Q: Which surface of the target, a DUF4304 domain-containing protein from Herbaspirillum, does this minibinder cover?

The target sequence is: MIEKTKFKKIFGEVFSGSGFAKKGQRWLLPGKDAIVVVNLQKSDFAEKFYVNIGIWLRALGESEFPQENHCQIQVRLGSLFAEHVSLIDKACSLELAEQSDIDELLTILRERLVPFCRLSLTLEGLRQHAEAKLFVGALIFKQARDLLEIA

The starting binder is: DKQERIIRALRLYLKRYRLNGPDDDDDDDDPFGPYNPYDVEQVQRILDALERGDLDVAGVVDNLPDIEDFIRDVQ

This is the structural model for those sequences.
């Protein structure tokens, strides 16, 4: 069991240490072709968090600090790294998470998510992610699919 | 079909939550306001895109947090 505020602090330290700028409940990484947004969303129906990732494509509109749900590409952490979904769900459950679950989540964030975000700052990197099938479970508007060359 | 069910649920949400709004923001020191994945503008944008065929309904279901609980709640 972990307190909501403590979870947010531990989570946020990953992104502060990785060059993201904090704006409210959002961690933003601006790049050449895109702005990546990471946020925590508290569930309205259970004591758990969702980790949401948004990618705002600069070619599709002007925004400086986009909200994740305004982005043309939206994906949950567990959908992005589906092989880890059970761990991610448990680690993000405030009532069920053990310290070892949280430690493994932080490792995924540092070693998988942050590099994913950095590569997502260019269209070239985003197309590499698309070729690697990382966006199969994502919400992607048609204009973004066209830019990423997804069928 | 599944797409029509999701569209209908989102339309019901717009009717009901627009009048009452989400009123449970138990967290927030956020100077930019609370995050609401179901704000009226974004729900309308998603509906319009689904109706145009510019989004797959599966992407909506898989990536809009709490969508199945939300559908149940607005019924």
């Amino acid at each position: 069991m972990i307190e909501k505020t403590k979870f947010k602090k531990i989570f946020g330290e990953v992104f502060s240490g990785s060059g993201f700028a904090k704006k409210g409940q959002r961690w933003l990484l601006p790049g050449k072709d895109a702005i990546v947004v990471v946020n925590l969303q508290k569930s309205d129906f259970a004591e758990k968090f969702y980790v949401n990732i948004g990618i705002w494509l600069r070619a599709l509109g002007e925004s400086e600090f986009p909200q994740e749900n305004h982005c043309q590409i939206q994906v949950r952490l567990g959908s992005l790294f589906a092989e880890h979904v059970s761990l991610i769900d448990k680690a993000c459950s405030l009532e069920l998470a053990e310290q070892s679950d949280i430690d493994e989540l932080l490792t995924i964030l540092r070693e998988r998510l942050v590099p994913f975000c950095r590569l997502s700052l260019t269209l070239e990197g985003l197309r590499q992610h698309a070729e690697a099938k990382l966006f199969v479970g994502a919400l992607i508007f048609k204009q973004a699919r066209d830019l990423l060359e997804i069928a | 079909d599944k797409q029509e069910r999701i569209i209908r649920a989102l339309r019901l949400y717009l009717k009901r939550y627009r009048l009452n709004g989400p009123d449970d923001d138990d967290d927030d020191d956020d100077p930019f306001g609370p995050y609401n994945p179901y704000d009226v503008e974004q729900v309308q944008r998603i509906l319009d895109a689904l109706e145009r065929g510019d989004l797959d309904v599966a992407g909506v279901v898989d990536n809009l947090p709490d969508i199945e609980d939300f559908i149940r709640d607005v019924q």

A: It covers the target's strand residues Q41, Y50 and R76, the loop from S43 to F45, a helical patch at N69 and H70, and the stretch from G137 to K142. All structures and binding effects here are computed, not measured, and may be mistaken.

Q: The first trial is Q42->L/F70->L. In the binder's second helix, Q42 rests on target N69 and hydrogen-bonds to H70, while F70, in the third, grazes target F45. Does binding go up, go down or stay flat?

A: Sharply down, by prediction. No reliable pose emerges. Leucine cannot make glutamine's hydrogen bond, which may contribute.

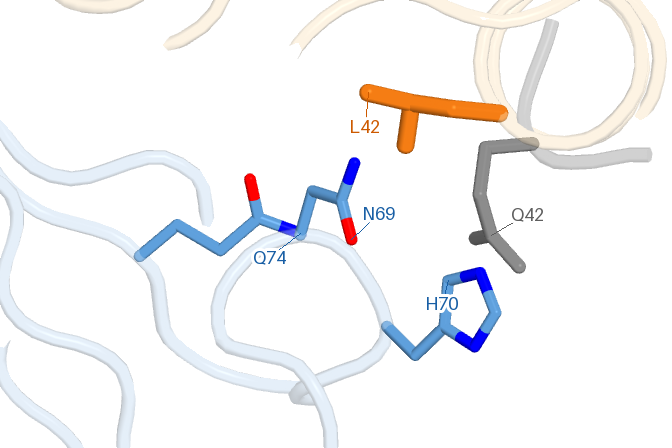
Q42->L near target N69, H70 and Q74, with the old side chain gray, the new one orange and target residues blue. Each close-up shows one of several predicted models, with close polar atoms joined by dashes; the text counts only contacts that most of the models share.

Q: N63->D/P65->S alters a binder loop. N63 hydrogen-bonds to the target backbone at R76 and G137, and P65 lies against target Q41 and Y50. Tighter or looser?

A: Much looser, as modelled, with no dependable placement. Aspartate lacks asparagine's hydrogen-bond donor and serine lacks proline's rigidity, so either could unsettle the loop.

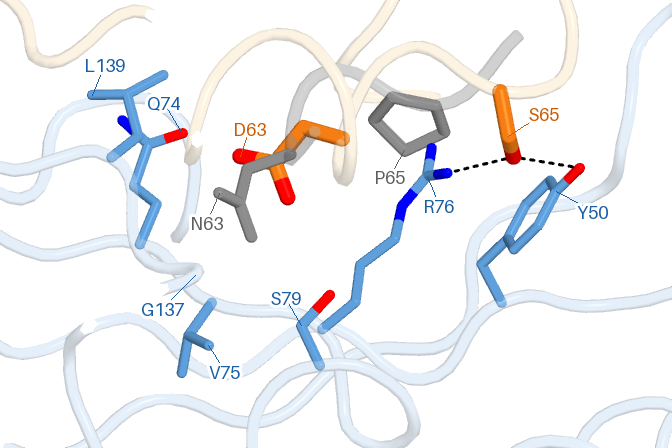
N63->D/P65->S near target Y50, R76, G137 and L139.

Q: In Q42->H/D66->G, Q42 is the partner of target H70, and the loop residue D66 hydrogen-bonds to target S43, Y50 and the D44 backbone. What is the verdict?

A: Unfavourable; predicted binding falls. The pose is again uncertain. Glycine has no side chain for those three bonds, a plausible cause.

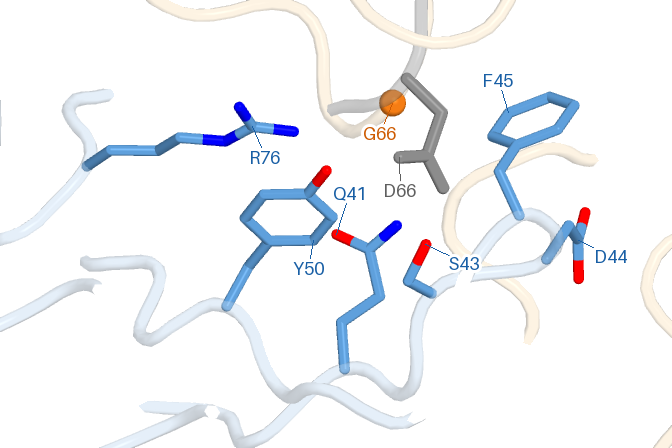
D66->G near target S43, D44, F45 and Y50.

Q: D66->E/D69->N changes that same aspartate and a third-helix residue leaning on target F45. Up, down or flat?

A: Up, in the prediction, so this becomes the working design. E66 keeps all three hydrogen bonds despite the nearby negative charge of target D44, and binder N69 still meets F45. Binder I46 gains target L139, while binder D26 loses its salt bridge to target K4. Longer reach or reduced negative charge could explain the gain.

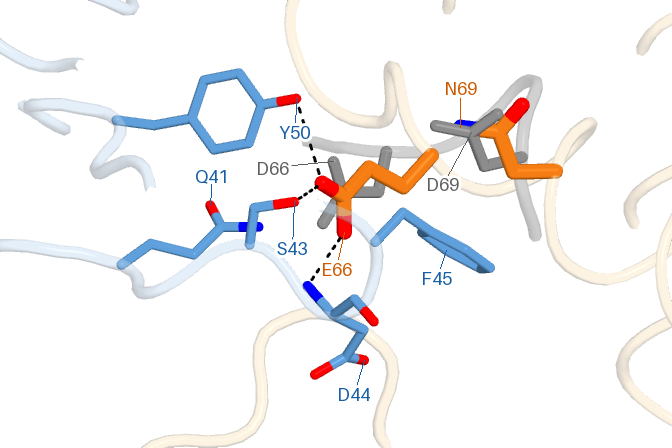
D66->E/D69->N near target S43, D44, F45 and Y50.

Q: Y17->K/D39->Q alters a first-helix residue with no lasting target contact and a second-helix residue hydrogen-bonded to target N69. Tighter or looser than the working design?

A: Tighter, as computed, and both edits carry forward. The binder shifts: Q39 only brushes target Q41 and D44, binder P34 and N36 settle against D44, and binder Y35 loses contacts. A less negative binder may sit more comfortably beside that aspartate.

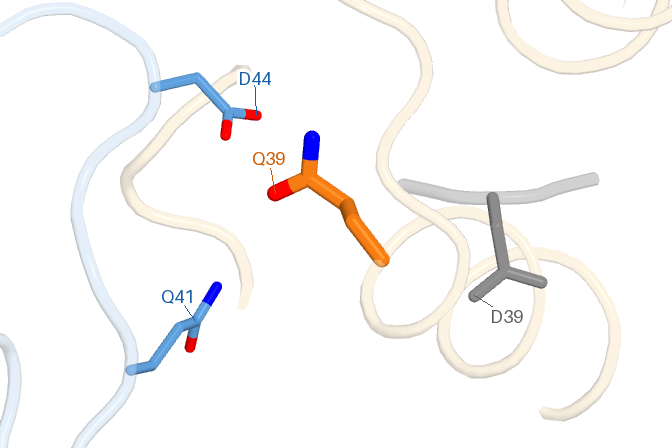
D39->Q near target Q41 and D44, with the old binder overlaid on the new pose.

Q: Q39->A/A58->M shortens that glutamine and enlarges a loop alanine grazing target A138, L139 and R145. Your verdict?

A: Unfavourable; modelled binding drops. Both new residues make only glancing contact. Binder P34 leaves target D44 and binder Q42 loses a bond to target Q74, but new contacts form too, leaving the cause unclear.

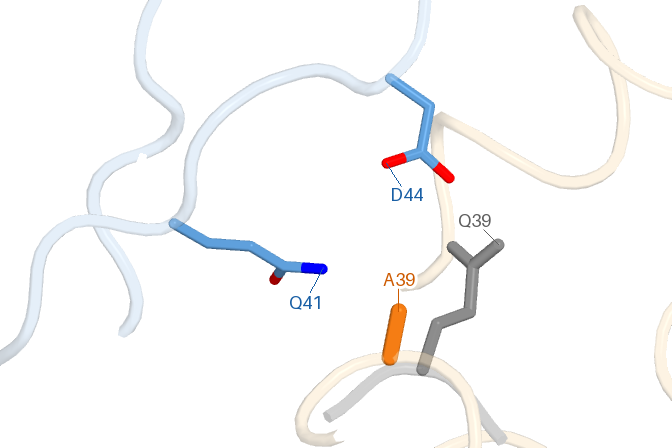
Q39->A near target Q41 and D44.

Q: For G33->V/N36->L, the loop glycine skims target F45 and N36 hydrogen-bonds to target D44. Which way does binding move?

A: Far down, by prediction. V33 reaches target Q25, N39 and L40, but L36 finds no stable partner. Leucine cannot donate a side-chain bond to D44, and valine probably reshapes the loop.

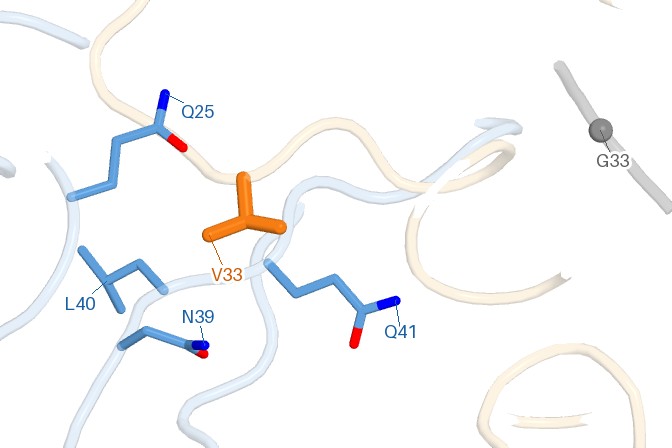
G33->V near target Q25, N39 and L40, with the old binder overlaid on the new pose.

Q: E41->L/E66->Q removes two acids: second-helix E41, bonded to target H70, and E66, bonded to target S43, Y50 and the D44 backbone. Tighter or looser?

A: Predicted to be much looser. L41 just brushes target N69, and Q66 keeps only the backbone bond. Neutral glutamine is probably a poorer acceptor for the two hydroxyls.

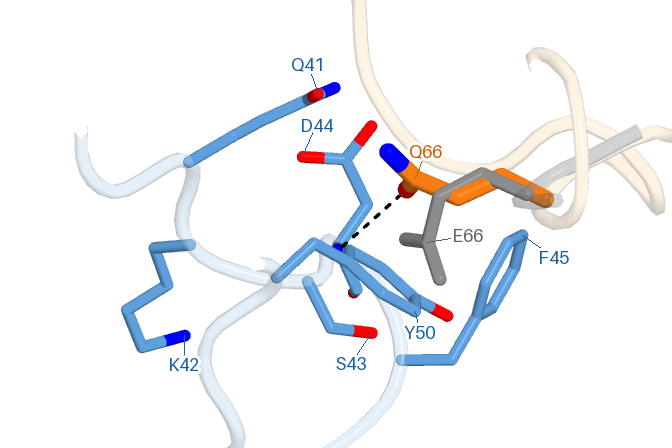
E66->Q near target S43, D44, F45 and Y50.

Q: In F32->Y/P65->E, the loop residue F32 grazes target F45, and P65 now rests on target Y50 and R76. The verdict?

A: Strongly unfavourable, as computed. Y32 lies against F45, but E65 holds nothing, even with a target arginine nearby. Proline's ring may provide both the fit and the loop's shape.

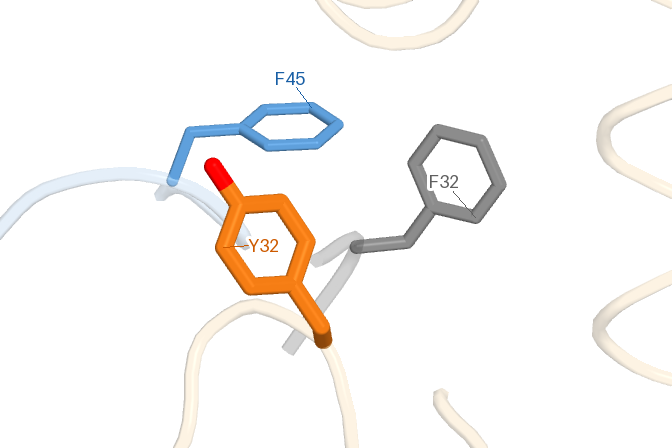
F32->Y near target F45, with the old binder overlaid on the new pose.

Q: L55->M/E66->A changes a loop leucine nestled against target L139 and F141, plus the glutamate with three hydrogen bonds. Up, down or flat?

A: Steeply down, in the model. M55 keeps both hydrophobic partners, whereas A66 touches only target F45. The missing hydrogen bonds are the likelier cause.

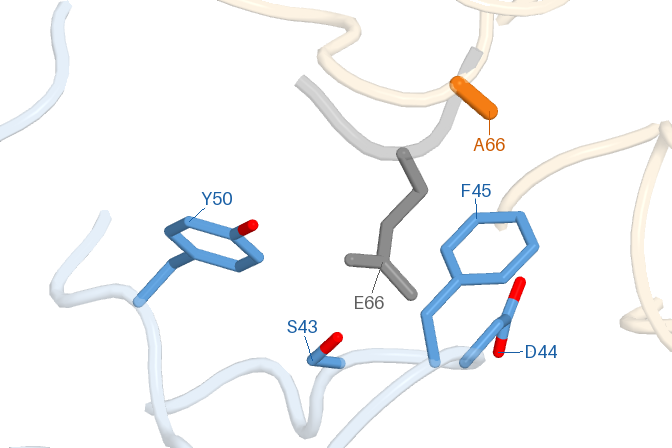
E66->A near target S43, D44, F45 and Y50.

Q: With A58->S/P65->L, A58 has light contacts around target L139, and P65 sits on target Y50 and R76. Tighter or looser?

A: Looser, by prediction. Neither replacement keeps a stable contact, and binder N63 loses its bond to target G137. Hydrophobicity alone seems no substitute for proline's shape.

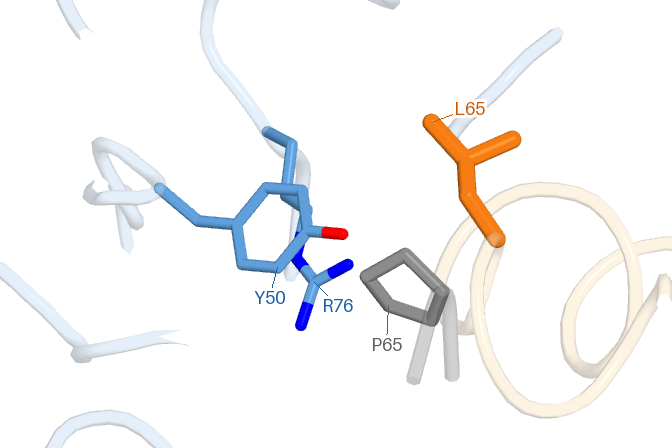
P65->L near target Y50 and R76.

Q: In Y38->L/D54->S, second-helix Y38 hydrogen-bonds to target N39 and E68 and lies on Q41 and N69. The loop residue D54 pairs backbones with target K142. Your verdict?

A: Very unfavourable, as modelled, and no trustworthy pose appears. Serine could still pair backbones, so losing tyrosine's ring and hydroxyl is the more obvious suspect.

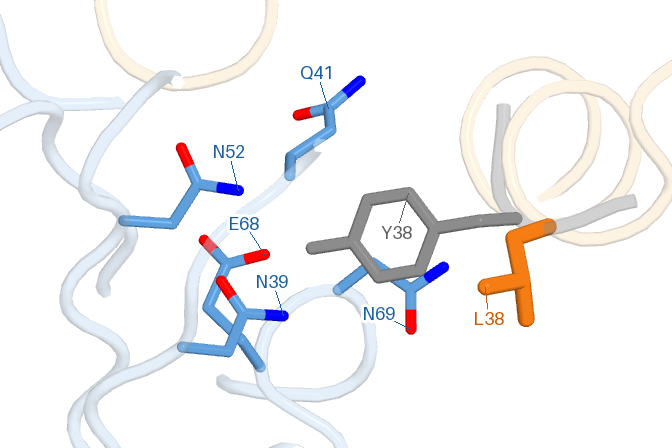
Y38->L near target N39, Q41, E68 and N69, with the variant overlaid on the earlier pose.

Q: P34->D/R45->V replaces the loop proline against target D44 and a second-helix arginine against target H70. Up, down or flat?

A: Predicted down. V45 still meets H70, but D34 has no steady partner. Repulsion between the two aspartates is a plausible reason.

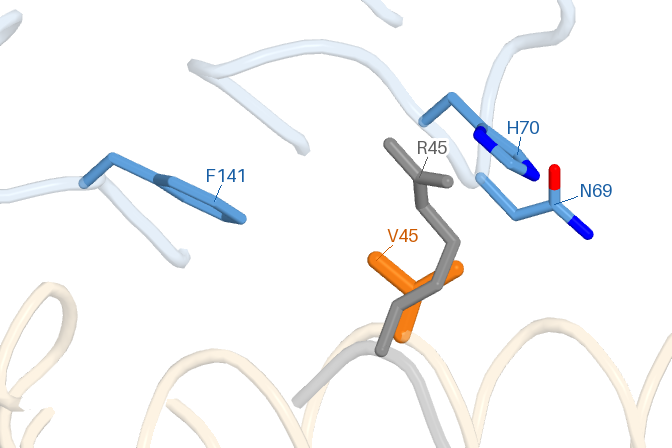
R45->V near target N69, H70 and F141.

Q: Y38->H/L64->Q alters the tyrosine bonded to target N39 and E68, and a loop leucine skimming target R76. Tighter or looser?

A: Far looser, as computed. Q64 remains peripheral, and H38 keeps target E68 and N69 but loses N39 and Q41. The pose moves, parting binder N36 from target D44. Histidine may be too short to span tyrosine's site.

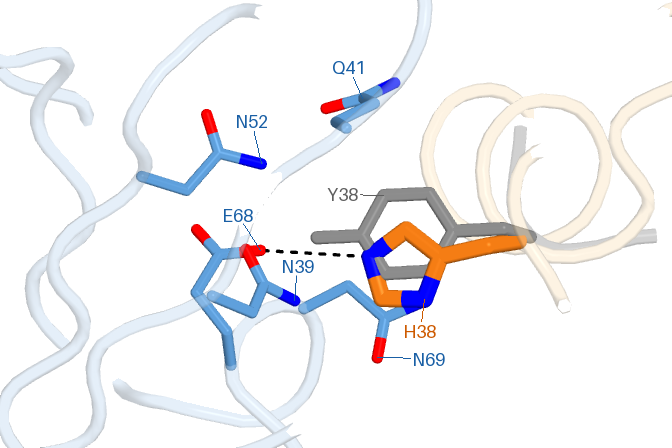
Y38->H near target N39, Q41, E68 and N69.

Q: In F32->L/D56->E, F32 grazes target F45 and the loop residue D56 forms a salt bridge with target R145. The verdict?

A: Unfavourable, by prediction. L32 loses contact, E56 hardly reaches R145, and binder E66 loses both hydroxyl partners. The salt bridge seems to depend on length as well as charge.

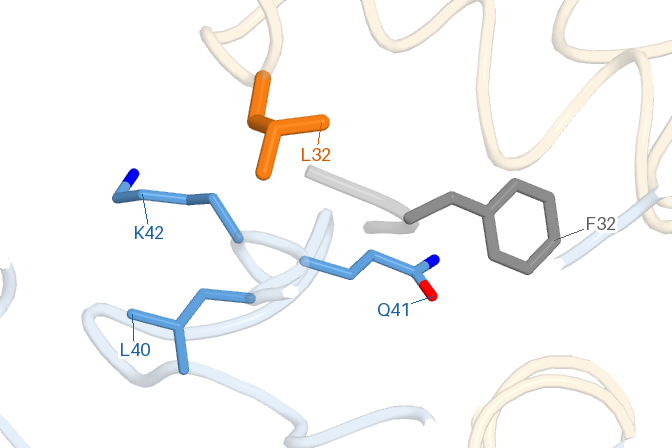
F32->L near target L40, Q41 and K42, with the old binder overlaid on the new pose.

Q: N63->Y/E66->Q changes the asparagine holding target G137, R76 and L139, and the glutamate holding target S43 and Y50. Which direction?

A: Down, as modelled. In a shifted pose, Y63 bonds to target E68 and spreads over Q74 to R76, but Q66 retains only target F45. The added surface apparently cannot repay the lost hydrogen bonds.

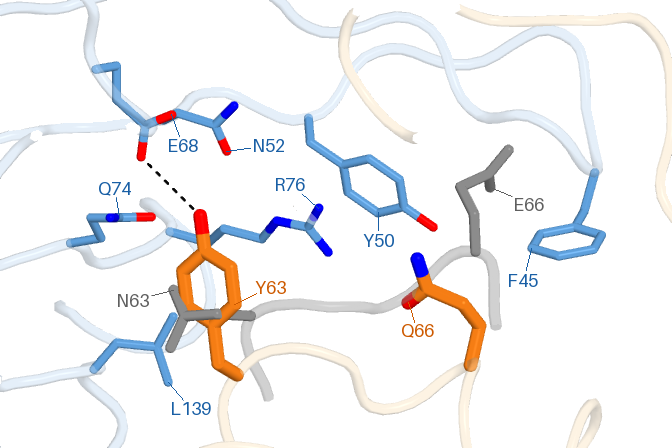
N63->Y/E66->Q near target F45, Y50, E68 and R76.

Q: N36->F/E66->F puts rings in place of two residues that hydrogen-bond at or around target D44. Tighter or looser?

A: Expected to be looser. The binder shifts, F36 merely brushes D44, and F66 meets only target F45. This loop seems to want polar partners despite its aromatic residue.

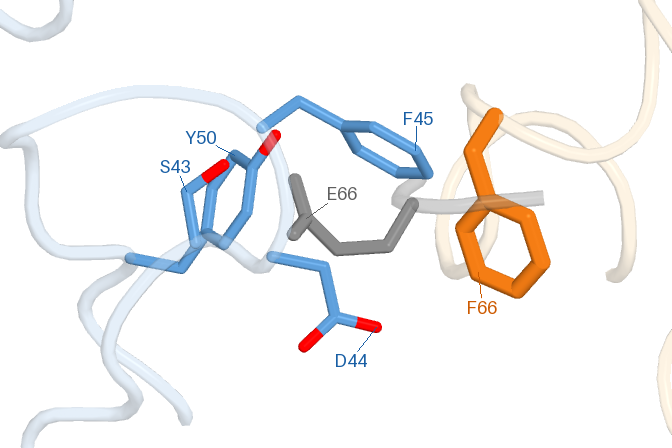
E66->F near target S43, D44, F45 and Y50.

Q: In E41->A/Q42->H, E41 hydrogen-bonds to target H70, while Q42 lies on target N69 and bonds to Q74. Your verdict?

A: Favourable; predicted binding rises, and this becomes the working design. H42 preserves both contacts. A41 makes none and binder Y38 loses some, but binder R45 gains a hydrogen bond to H70, perhaps freed by the glutamate's removal. This also suggests that position 66 drove the earlier losses with Q42->H/D66->G and E41->L/E66->Q.

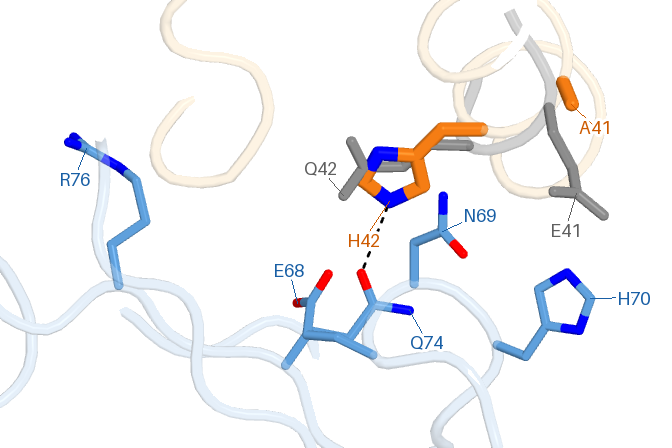
E41->A/Q42->H near target N69, H70 and Q74.

Q: G33->I/R45->I replaces the glycine skimming target F45 and the arginine now bonded to target H70. Up, down or flat?

A: Down, by prediction. I33 has no lasting contact, and I45 touches H70 without a hydrogen bond. That lost bond or a stiffer loop could be responsible.

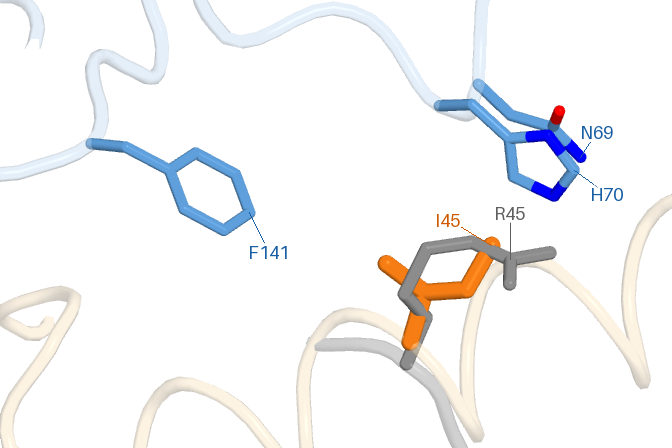
R45->I near target N69, H70 and F141.

Q: Which design comes out best?

A: The one carrying Y17->K/D39->Q/E41->A/Q42->H/D66->E/D69->N, with a confidently modelled interface and far better predicted binding than the start. The edits came in pairs, so none earns credit alone.

Its sequence is: DKQERIIRALRLYLKRKRLNGPDDDDDDDDPFGPYNPYQVAHVQRILDALERGDLDVAGVVDNLPEIENFIRDVQ

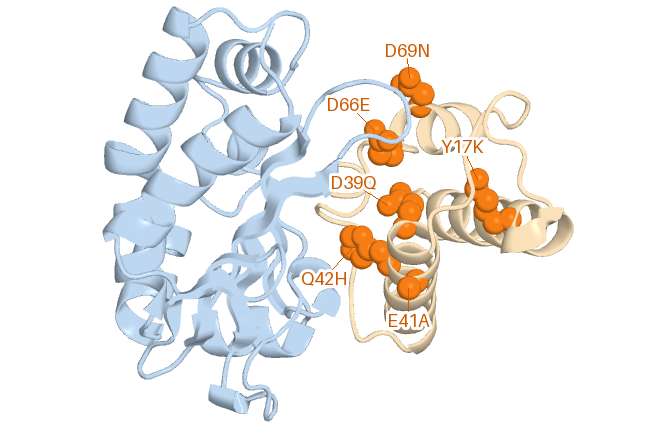
The final complex, with the target pale blue, the binder pale orange and side chains changed from the start as orange spheres.

Q: What does this target want from a binder?

A: The predictions favour a carboxylate at binder position 66, accepting hydrogen bonds from target S43, Y50 and the D44 backbone. Nearby they favour P65 against target Y50 and R76, and N63 donating to the target's G137 backbone. Binder P34 and N36 suit target D44, while polar H42 and R45 serve target Q74 and H70.

Hydrophobic binder residues I46, A49 and L55 cover target L139 and F141. Next to them, the backbone of binder G53 and D54 holds target K142, and the short acid D56 pairs with target R145.

The predictions discourage neutral residues at 66, replacing P65, branched residues at 33 or 45, and an acid at 34. They also favour keeping Y38, although its contacts fade in the final model. Overall, they prefer fewer acids on the binder, provided those with well-placed partners stay.